Nanobody variants against the amidase AmpD

The target is 1,6-anhydro-N-acetylmuramyl-L-alanine amidase AmpD: MTTPNINNGWLPQAQHRESPHADERPDANDISVLVVHGISLPAGEFGGPYIDDLFMGTLDTSAHPDFAVLEGLRVSAHCLIRRDGELIQYVPFHRRAWHAGRSHYCGRRRCNDFTIGIELEGTDHQPYTNEQYQRLAEVARQLIEYYPGLTRRRIVGHEHIAPVRKTDPGPAFDWQRFHQLLSKKV

The starting nanobody, numbered sequentially along its chain: QVQLQESGGGLVQPGGSLRLSCAASGRISGTYHMSWFRQAPGKEREFVAVALGNTGKTFYADSVQGRFTVSRDDAKNTVYLQMNSLKPEDTAVYYCAILVLDGPGLYYDYWGQGTQVTVSA

Computed backbone of the complex, before any changes:
Amino acid sequence: MTTPNINNGWLPQAQHRESPHADERPDANDISVLVVHGISLPAGEFGGPYIDDLFMGTLDTSAHPDFAVLEGLRVSAHCLIRRDGELIQYVPFHRRAWHAGRSHYCGRRRCNDFTIGIELEGTDHQPYTNEQYQRLAEVARQLIEYYPGLTRRRIVGHEHIAPVRKTDPGPAFDWQRFHQLLSKKV
Amino acid sequence: QVQLQESGGGLVQPGGSLRLSCAASGRISGTYHMSWFRQAPGKEREFVAVALGNTGKTFYADSVQGRFTVSRDDAKNTVYLQMNSLKPEDTAVYYCAILVLDGPGLYYDYWGQGTQVTVSA
């Protein structure tokens, strides 16, 4: 069975949870970089509802002492890949998710405008799971096939577009392993 | 590049007061929170207080609630921590930190070098 098509910016295999934290891209034909992120909420904890709540704009900031600073924060990623490889998509790829912050890539600023953001549930120091690598490689292959501006050479970490300020996906993310998986399934 | 400079630390008797200041140099684009953390010898750095940049709300660790007040002067890019009724347990290096509201994450973007507060009888 071949790779499923992207349907109106949505992955057919993903759970779809359309987020209000999205808007129009300045140029919907310019989708040319994949940015890999790491996230855990609370920090270092996995499996809870809070990442989904954050991206959906429904986070109860009184639910945990660490969440006070998230009050009023309006952010999203296109996709989240949980520790077990569960894939959730919040924003169709032709729309802008709010994930990159102040950033630049190859002389271009405002990376949200032309990038896709995928969050991996994890930390900078704990290994990502086999299921996460397999899922990320699957999704990355679909994106490269569908979006002509996006190539294997244009997949980077948040730490690479916002160096010093951001550290994710961090040294725990094995870029060599990811690229090997990406090459084998093409 | 943004740099943070704390001042106002020192030696104080139990029950006394100190006011810490932290000024940010450089431009910070967008909305940001200004926070205080502290670290006692041999302990992990812990949250003390935050002044939110988007709503104006303030939040405090339980251990300082009612004794400390955080405030900010956005015209000067400065955050203050008024510390009253100081206890020996408040002895620590106090750091200010800035969280820029421009992406998903819990990591503070900028940190100061810290100022020592010592509360001793």
């Amino acid at each position: 069975m071949t790779t499923p098509n992207i349907n109106n910016g949505w992955l057919p295999q993903a759970q779809h949870r359309e987020s209000p934290h999205a808007d129009e891209r300045p140029d919907a034909n310019d989708i040319s970089v994949l940015v890999v992120h790491g996230i855990s909420l609370p920090a270092g904890e996995f499996g809870g509802p809070y990442i989904d709540d954050l991206f959906m704009g429904t986070l109860d900031t009184s639910a945990h002492p660490d969440f006070a600073v998230l009050e009023g924060l309006r952010v999203s990623a296109h996709c989240l890949i949980r520790r077990d490889g569960e894939l959730i998509q919040y924003v169709p790829f032709h729309r802008r998710a709010w994930h990159a912050g102040r950033s630049h890539y190859c002389g271009r600023r405002r990376c949200n405008d032309f990038t896709i953001g995928i969050e991996l549930e994890g930390t900078d120091h704990q290994p990502y799971t086999n299921e996460q690598y397999q899922r990320l490689a699957e999704v990355a292959r679909q994106l490269i096939e569908y979006y002509p501006g996006l190539t294997r050479r244009r997949i980077v970490g948040h730490e690479h577009i916002a160096p010093v300020r951001k550290t994710d996906p961090g040294p725990a993310f094995d870029w060599q392993r990811f690229h090997q998986l990406l090459s084998k399934k093409v | 590049q943004v740099q943070l400079q704390e001042s106002g630390g020192g030696l104080v008797q139990p029950g006394g007061s100190l006011r810490l200041s932290c000024a940010a140099s450089g431009r910070i684009s967008g909305t940001y929170h200004m926070s205080w953390f502290r670290q006692a010898p041999g302990k992990e750095r812990e949250f003390v207080a935050v002044a939110l940049g988007n709503t104006g709300k303030t939040f405090y660790a339980d251990s300082v609630q009612g004794r400390f007040t955080v405030s900010r002067d956005d015209a000067k890019n400065t955050v203050y921590l008024q510390m009253n009724s100081l206890k020996p347990e408040d002895t620590a290096v106090y750091y200010c930190a800035i969280l820029v509201l421009d992406g998903p994450g819990l990591y503070y973007d900028y940190w100061g070098q810290g100022t020592q507060v010592t509360v001793s009888a």

Every structure and binding effect described here is a computed prediction, not a measurement.

Q: In the starting binder, Leu52 in CDR2 rests against the target's Glu71, and Pro104 in CDR3 against its Phe55, Val75 and His99. What does L52T/P104R do?

A: The pair is predicted to be very harmful, and the model cannot place the binder with confidence. Both replacements trade a nonpolar side chain for a polar one, and either could be responsible. The starting design remains the parent sequence, the best so far, on which each variant is built.

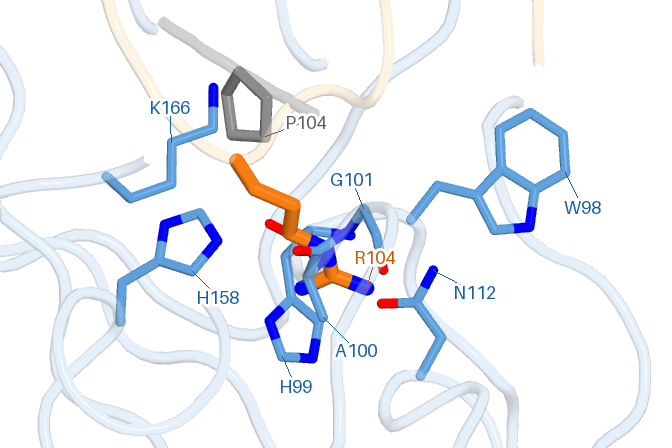
P104R, laid onto the parent's pose near target Trp98, His99 and Lys166, with the old side chain gray, the new one orange and target residues blue. Throughout, dashed lines are the polar contacts of just the one model drawn; a bond that most other predictions lack is treated as absent in the text.

Q: In CDR3, the binder's Leu99 touches target Val69, and its Leu106 touches target Leu41 and Leu70. How does L99Y/L106P fare?

A: The predicted effect is roughly neutral, so the parent sequence stays. Tyr99 keeps Val69 and also reaches the target's Leu73, while Pro106 keeps Leu41 but loses Leu70. A gain at one site may offset a loss at the other.

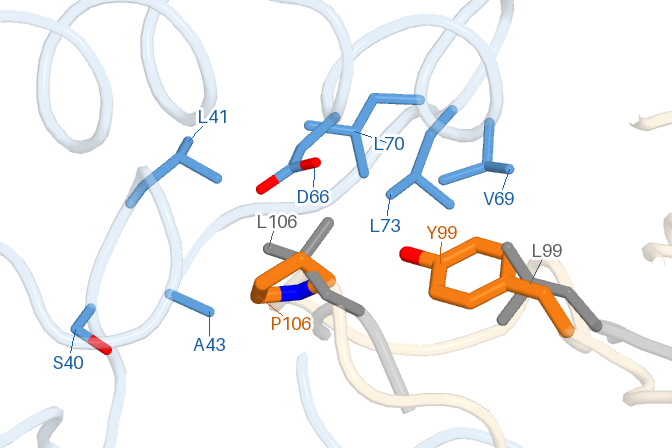
L99Y/L106P beside target Leu41, Val69, Leu70 and Leu73.

Q: What about L106P alone, replacing the binder leucine that lies against target Leu41 and Leu70?

A: This variant is much less likely to bind, by the model, and is dropped. No reliable pose emerges. Proline has less nonpolar reach and restricts the backbone, costs that Tyr99 apparently made up for in the previous variant.

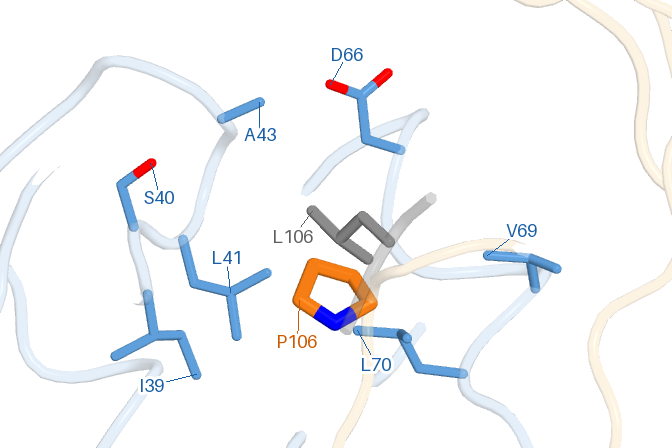
L106P near target Ile39, Leu41 and Leu70.

Q: The binder's Asp102 in CDR3 lies against target Gly101, hydrogen-bonds to the backbone of Gly101 and Arg102, and forms a salt bridge with Arg165. What follows from D102F?

A: The predicted effect is strongly negative, with no trustworthy placement, and the aspartate stays. Phenylalanine offers neither a charge nor side-chain hydrogen bonds, so it probably suits this polar, positive patch poorly.

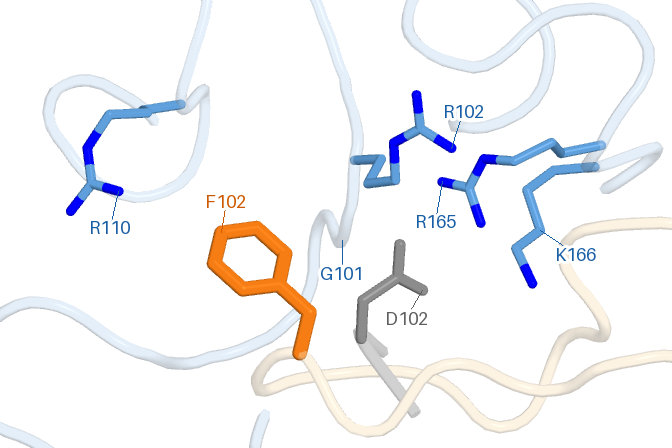
D102F near target Gly101, Arg102 and Arg165.

Q: The binder's Ser29 in CDR1 has no lasting contact with the target, while its Leu106 meets target Leu41 and Leu70. What happens with S29Y/L106P?

A: This variant is expected to be a stronger binder and becomes the parent sequence. Tyr29 lies against the target's Arg102, and Pro106 touches Leu41. Elsewhere, binder Tyr107 gains a hydrogen bond to the backbone of target Ser40, and binder Asp109 fits against Arg165. Since L106P alone did badly, the tyrosine seems to make the difference, plausibly because an aromatic ring lies well along an arginine. S29Y is untested on its own, however.

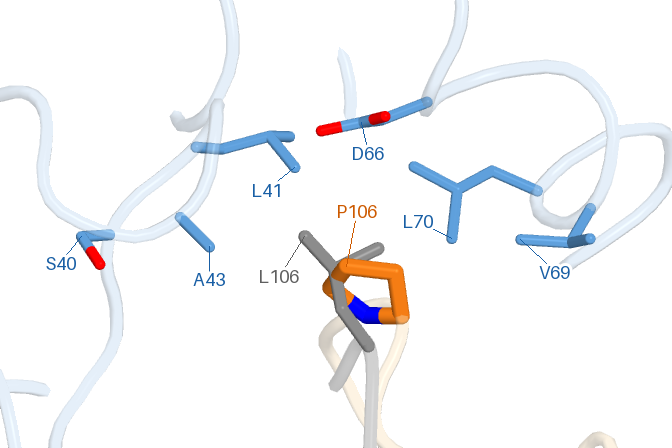
L106P, from S29Y/L106P, near target Ser40, Leu41 and Leu70.

Q: The binder's Pro104 sits against target Phe55, Val75 and His99. What is the effect of P104S?

A: The replacement is predicted to be helpful and is carried forward. The pose shifts, and Ser104 hydrogen-bonds to the target's Arg165 and Lys166, also resting against the lysine. Binder His33 gains a hydrogen bond to the backbone of target Glu71, and binder Leu101 reaches Gly72. The salt bridge from binder Lys57 to Glu71 is lost, as is the backbone hydrogen bond from binder Asp102 to target Gly101. Serine probably frees the loop while supplying a small polar partner for the basic residues.

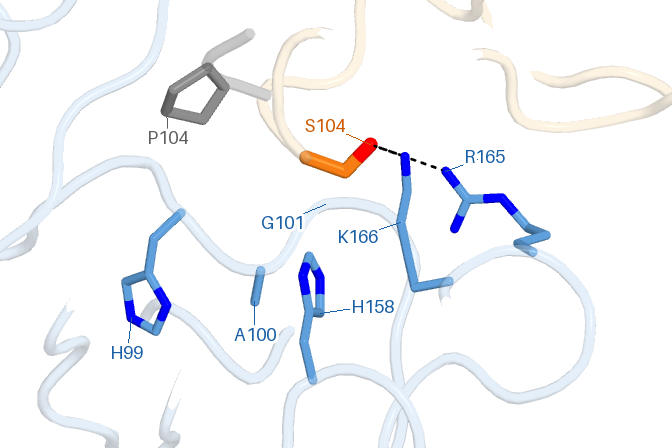
P104S near target His99, Arg165 and Lys166, with the old binder laid onto the new pose.

Q: The binder's Pro106 now nestles among target Ile39, Leu41, Leu54 and Leu70. What comes of restoring the original residue with P106L?

A: The variant is expected to be a much weaker binder, so proline stays. The pose moves, leaving Leu106 only grazing target Arg96 and Asn112. Binder Tyr29 loses target Arg102, and binder His33 loses Val69. In the framework, Phe47 meets target Asp66 and Val69, while Glu44 comes close to the like-charged target Asp124. Leucine served in the starting design, so the preference at 106 seems to depend on the surrounding sequence.

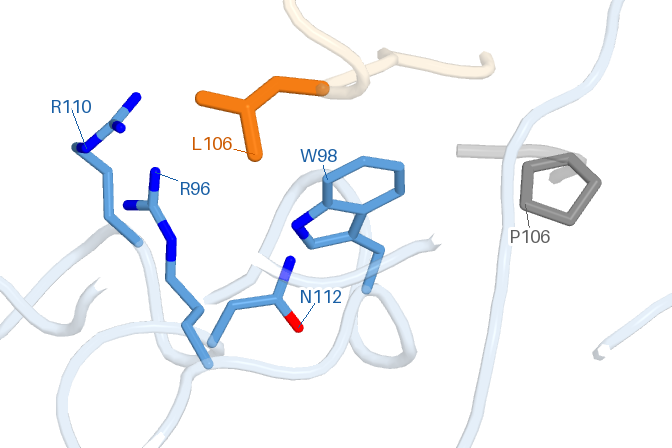
P106L near target Arg96 and Asn112, with the old binder laid onto the new pose.

Q: Gly103 in the binder's CDR3 lightly brushes target Leu73 to Val75 and Trp98 to Gly101. How does G103P turn out?

A: It is predicted to be very harmful and is not kept. The binder takes a different pose, in which the backbone of Pro103 hydrogen-bonds to target Arg74. Glycine allows close approach and backbone angles that proline forbids, and the loop may need both.

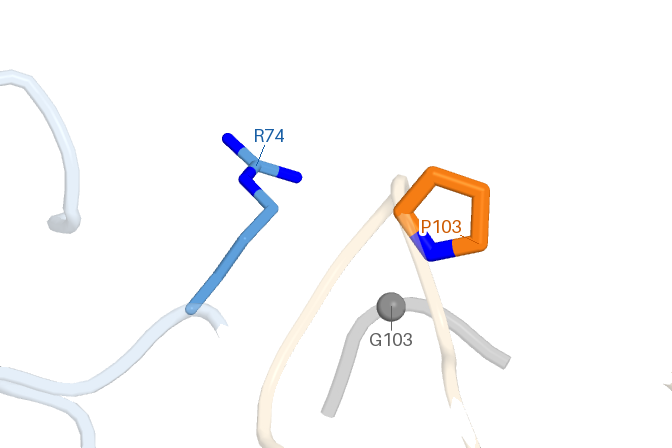
G103P near target Arg74, with the old binder laid onto the new pose.

Q: The binder's Tyr108 in CDR3 leans on Val69, in a target helix. What does Y108S do?

A: By the model, binding becomes far less likely, and the parent sequence is unchanged. The binder docks differently, with Ser108 hardly reaching target Arg102. Serine is presumably too small and polar to cover the valine as the ring did.

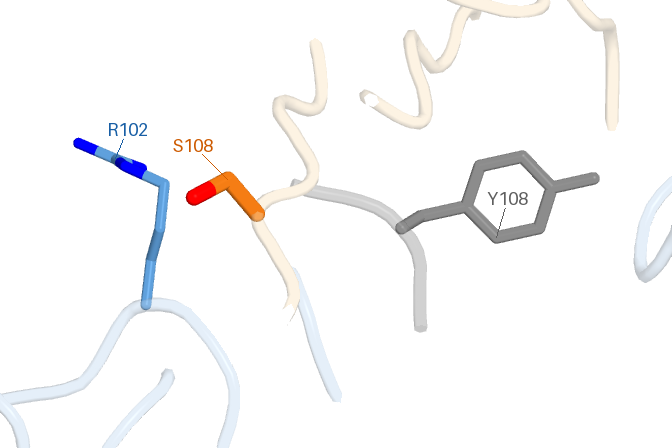
Y108S near target Arg102, with the old binder laid onto the new pose.

Q: The binder's Met34 in CDR1 makes no steady contact with the target. What is the result of M34S?

A: The predicted effect is positive, and Ser34 joins the parent sequence. It makes no steady contact either, and the neighbouring His33 loses its hydrogen bond to the backbone of target Val69. The contacts do not explain the gain. This position usually faces into the nanobody's core, so an indirect effect on loop shape is possible.

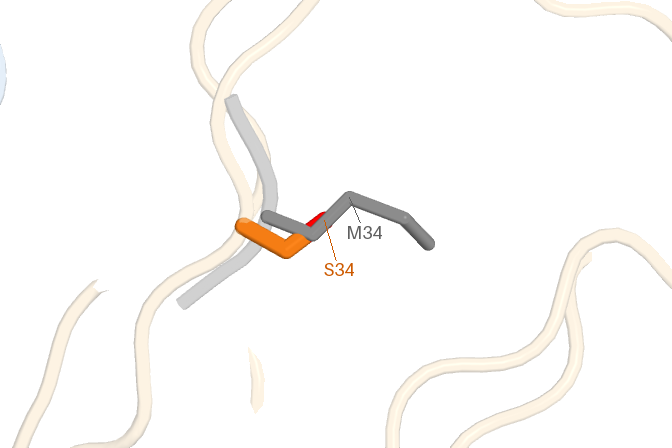
M34S, with no target residue close enough to be drawn.

Q: The binder's Pro106 still occupies the nonpolar patch of target Ile39, Leu41, Leu54 and Leu70. How does P106F fare?

A: A far weaker binder is expected, and the variant is set aside. The model settles on no dependable pose. As with leucine, a larger side chain may fit the repositioned loop poorly, or the loop may rely on proline's fixed bend.

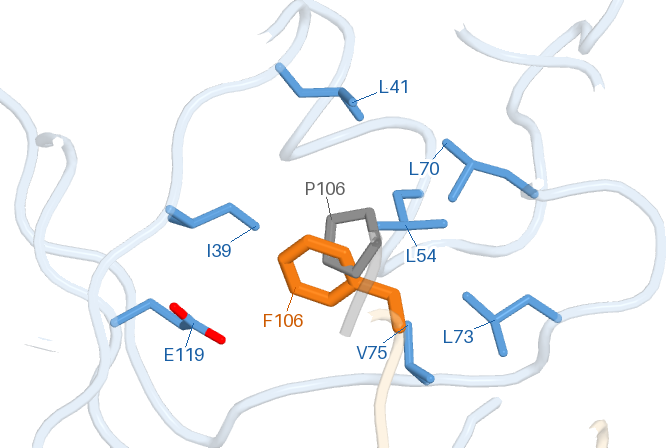
P106F near target Ile39, Leu41, Leu54 and Leu70.

Q: Tyr110, at the end of the binder's CDR3, lies along target Arg165. What happens with Y110L?

A: The predicted effect is sharply negative, so tyrosine remains. In the different pose that results, Leu110 only skims target Arg102. Leucine lacks the flat aromatic face and the hydroxyl that probably make tyrosine a good neighbour for arginine.

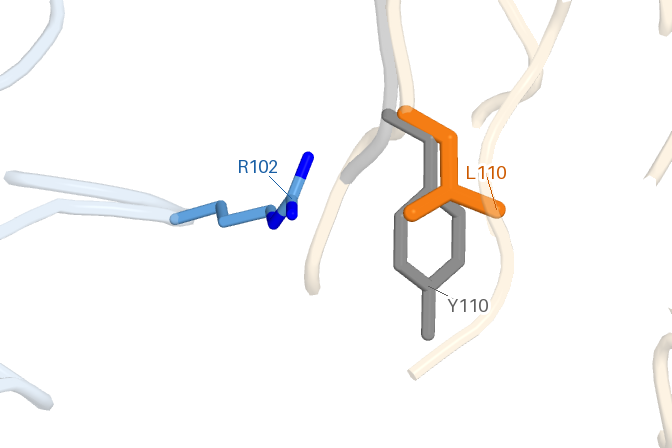
Y110L near target Arg102, with the old binder laid onto the new pose.

Q: The binder's Ser104 touches and hydrogen-bonds to target Lys166, and its Pro106 contacts target Ile39, Leu41, Leu54 and Leu70. What does S104N/P106V bring?

A: Together they are predicted to be highly harmful, and neither is kept. Asn104 makes only glancing contact with target His99, His158 and Lys166. Val106 holds Ile39 and Leu70 but gives up Leu41 and Leu54. Binder Leu101 also loses target Gly72, and binder Asp102 loses its hold on target Gly101 and Arg102. The loop seems to loosen along its length, though the two replacements cannot be judged separately.

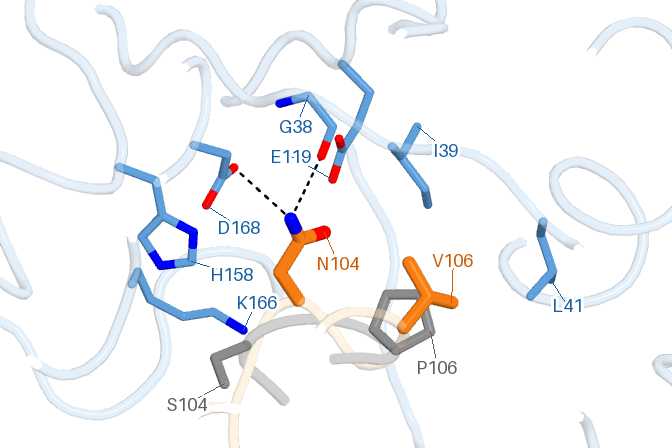
S104N/P106V near target Ile39, Leu41, His158 and Lys166.

Q: The binder's Leu52 in CDR2 rests against Glu71, in a target loop. What is the outcome of L52D?

A: This variant is far less likely to bind, by the model, and leucine stays. Its placement is uncertain. Aspartate removes nonpolar surface and would put a negative charge beside the glutamate, which probably repels it.

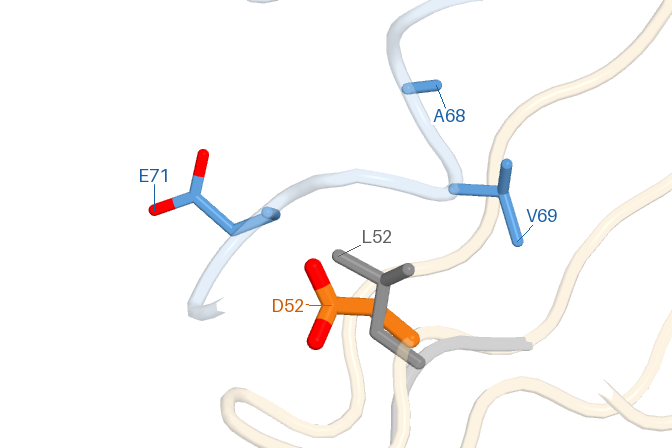
L52D, laid onto the parent's pose near target Ala68, Val69 and Glu71.

Q: In the binder's CDR3, Leu101 covers target Gly72 and Leu73. How does L101S turn out?

A: The replacement is predicted to be very harmful and is discarded. Ser101 scarcely reaches Leu73, and binder His33 loses its hydrogen bond to the backbone of target Glu71. The leucine likely provides nonpolar contact that also steadies the neighbouring interactions.

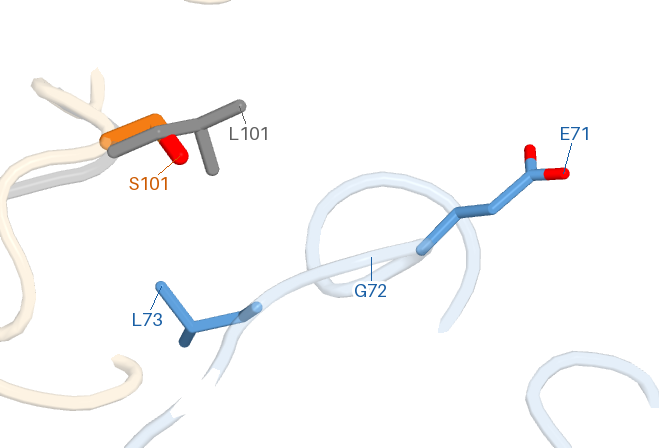
L101S near target Glu71, Gly72 and Leu73.

Q: In CDR3, the binder's Tyr107 touches Ile39, on a target strand, and its Asp109 forms salt bridges with target Arg165 and Lys166. What does Y107W/D109W do?

A: The variant is expected to be a much weaker binder and is not adopted. No convincing complex is modelled. Lost charge pairing at 109 is a plausible cause, as is crowding by either tryptophan.

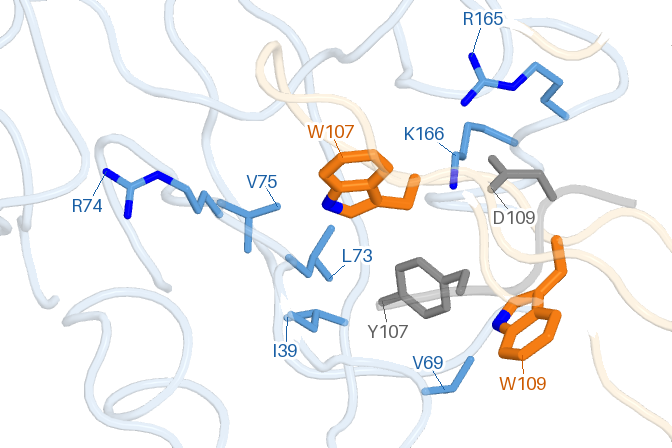
Y107W/D109W, laid onto the parent's pose near target Ile39, Arg165 and Lys166.

Q: The binder's Asn54 in CDR2 now only brushes target Glu71 and Gly72, while its Ser104 hydrogen-bonds to target Lys166. What follows from N54T/S104R?

A: The predicted effect is strongly negative, with the pose left in doubt, and the parent sequence stands. Arg104 would bring a long, positive side chain toward the target's Arg165 and Lys166. That could also explain the result for L52T/P104R, but arginine has a partner replacement in both variants, so its role is unproven.

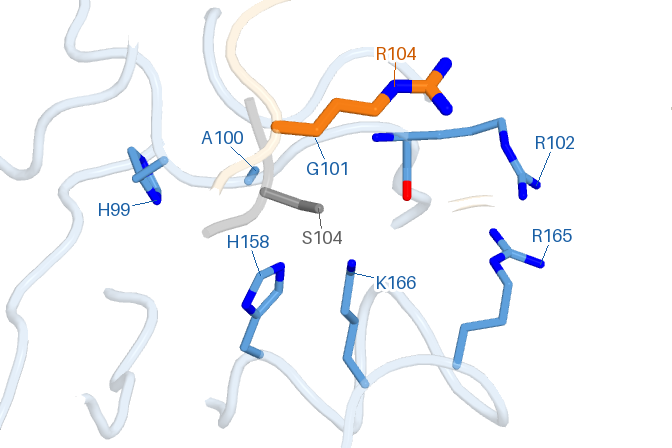
S104R, from N54T/S104R, near target His99, Arg165 and Lys166.

Q: The binder's Leu52 contacts target Glu71, and its Asp109 pairs with target Arg165 and Lys166. How does L52F/D109F fare?

A: By the model, this variant is much less likely to bind, and it is dropped. It yields no reliable pose. Phe109 cannot form the salt bridges, and Phe52 may be too bulky, but their shares of the loss are unknown.

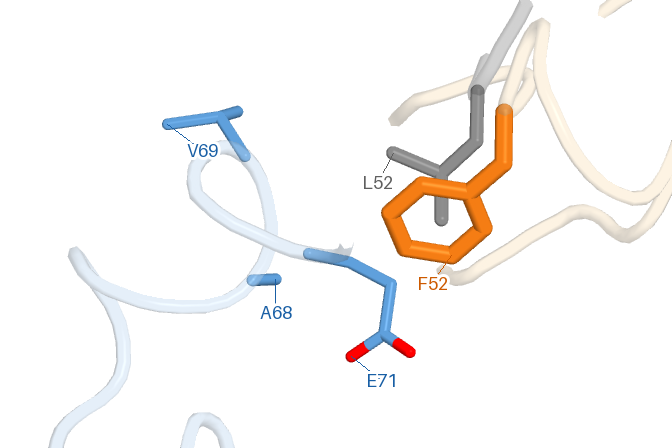
L52F, from L52F/D109F, near target Ala68, Val69 and Glu71.

The best design overall carries S29Y/M34S/P104S/L106P. It is expected to be a far stronger binder than the starting nanobody, and its interface is modelled with confidence.

Its sequence is: QVQLQESGGGLVQPGGSLRLSCAASGRIYGTYHSSWFRQAPGKEREFVAVALGNTGKTFYADSVQGRFTVSRDDAKNTVYLQMNSLKPEDTAVYYCAILVLDGSGPYYDYWGQGTQVTVSA

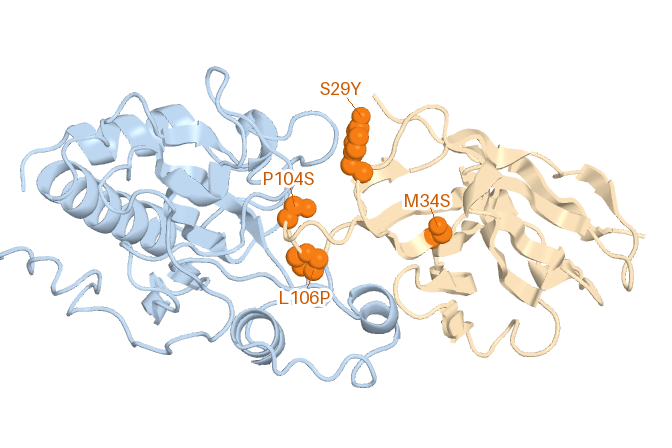
The whole final complex, with the target pale blue, the binder pale orange and the side chains that differ from the start as orange spheres.

The predictions favor a binder that covers this target's nonpolar surface and complements the positive patch beside it. Binder His33, Val50, Leu99 and Tyr108 gather around target Val69, with Phe59 on Ala68, Leu52 on Glu71, and Leu101 on Gly72 and Leu73. Positions 101 and 108 appear to need sizeable nonpolar or aromatic side chains. Binder Pro106 fits among target Ile39, Leu41, Leu54 and Leu70, with Tyr107 also on Ile39, although proline is favored only alongside other replacements such as Tyr29.

Facing the target's Arg102, Arg165 and Lys166, the predictions favor aspartates at binder positions 102 and 109, tyrosines at 29 and 110, and a small polar serine at 104. They also favor glycine at 103 and, for unclear reasons, serine at 34. They argue against a negative charge at 52, proline at 103, larger side chains at 106 in the final loop, serine at 101 or 108, and an aromatic ring in place of Asp102. Arginine at 104 and aromatic rings at 109 also look worth avoiding, though that evidence comes only from paired replacements.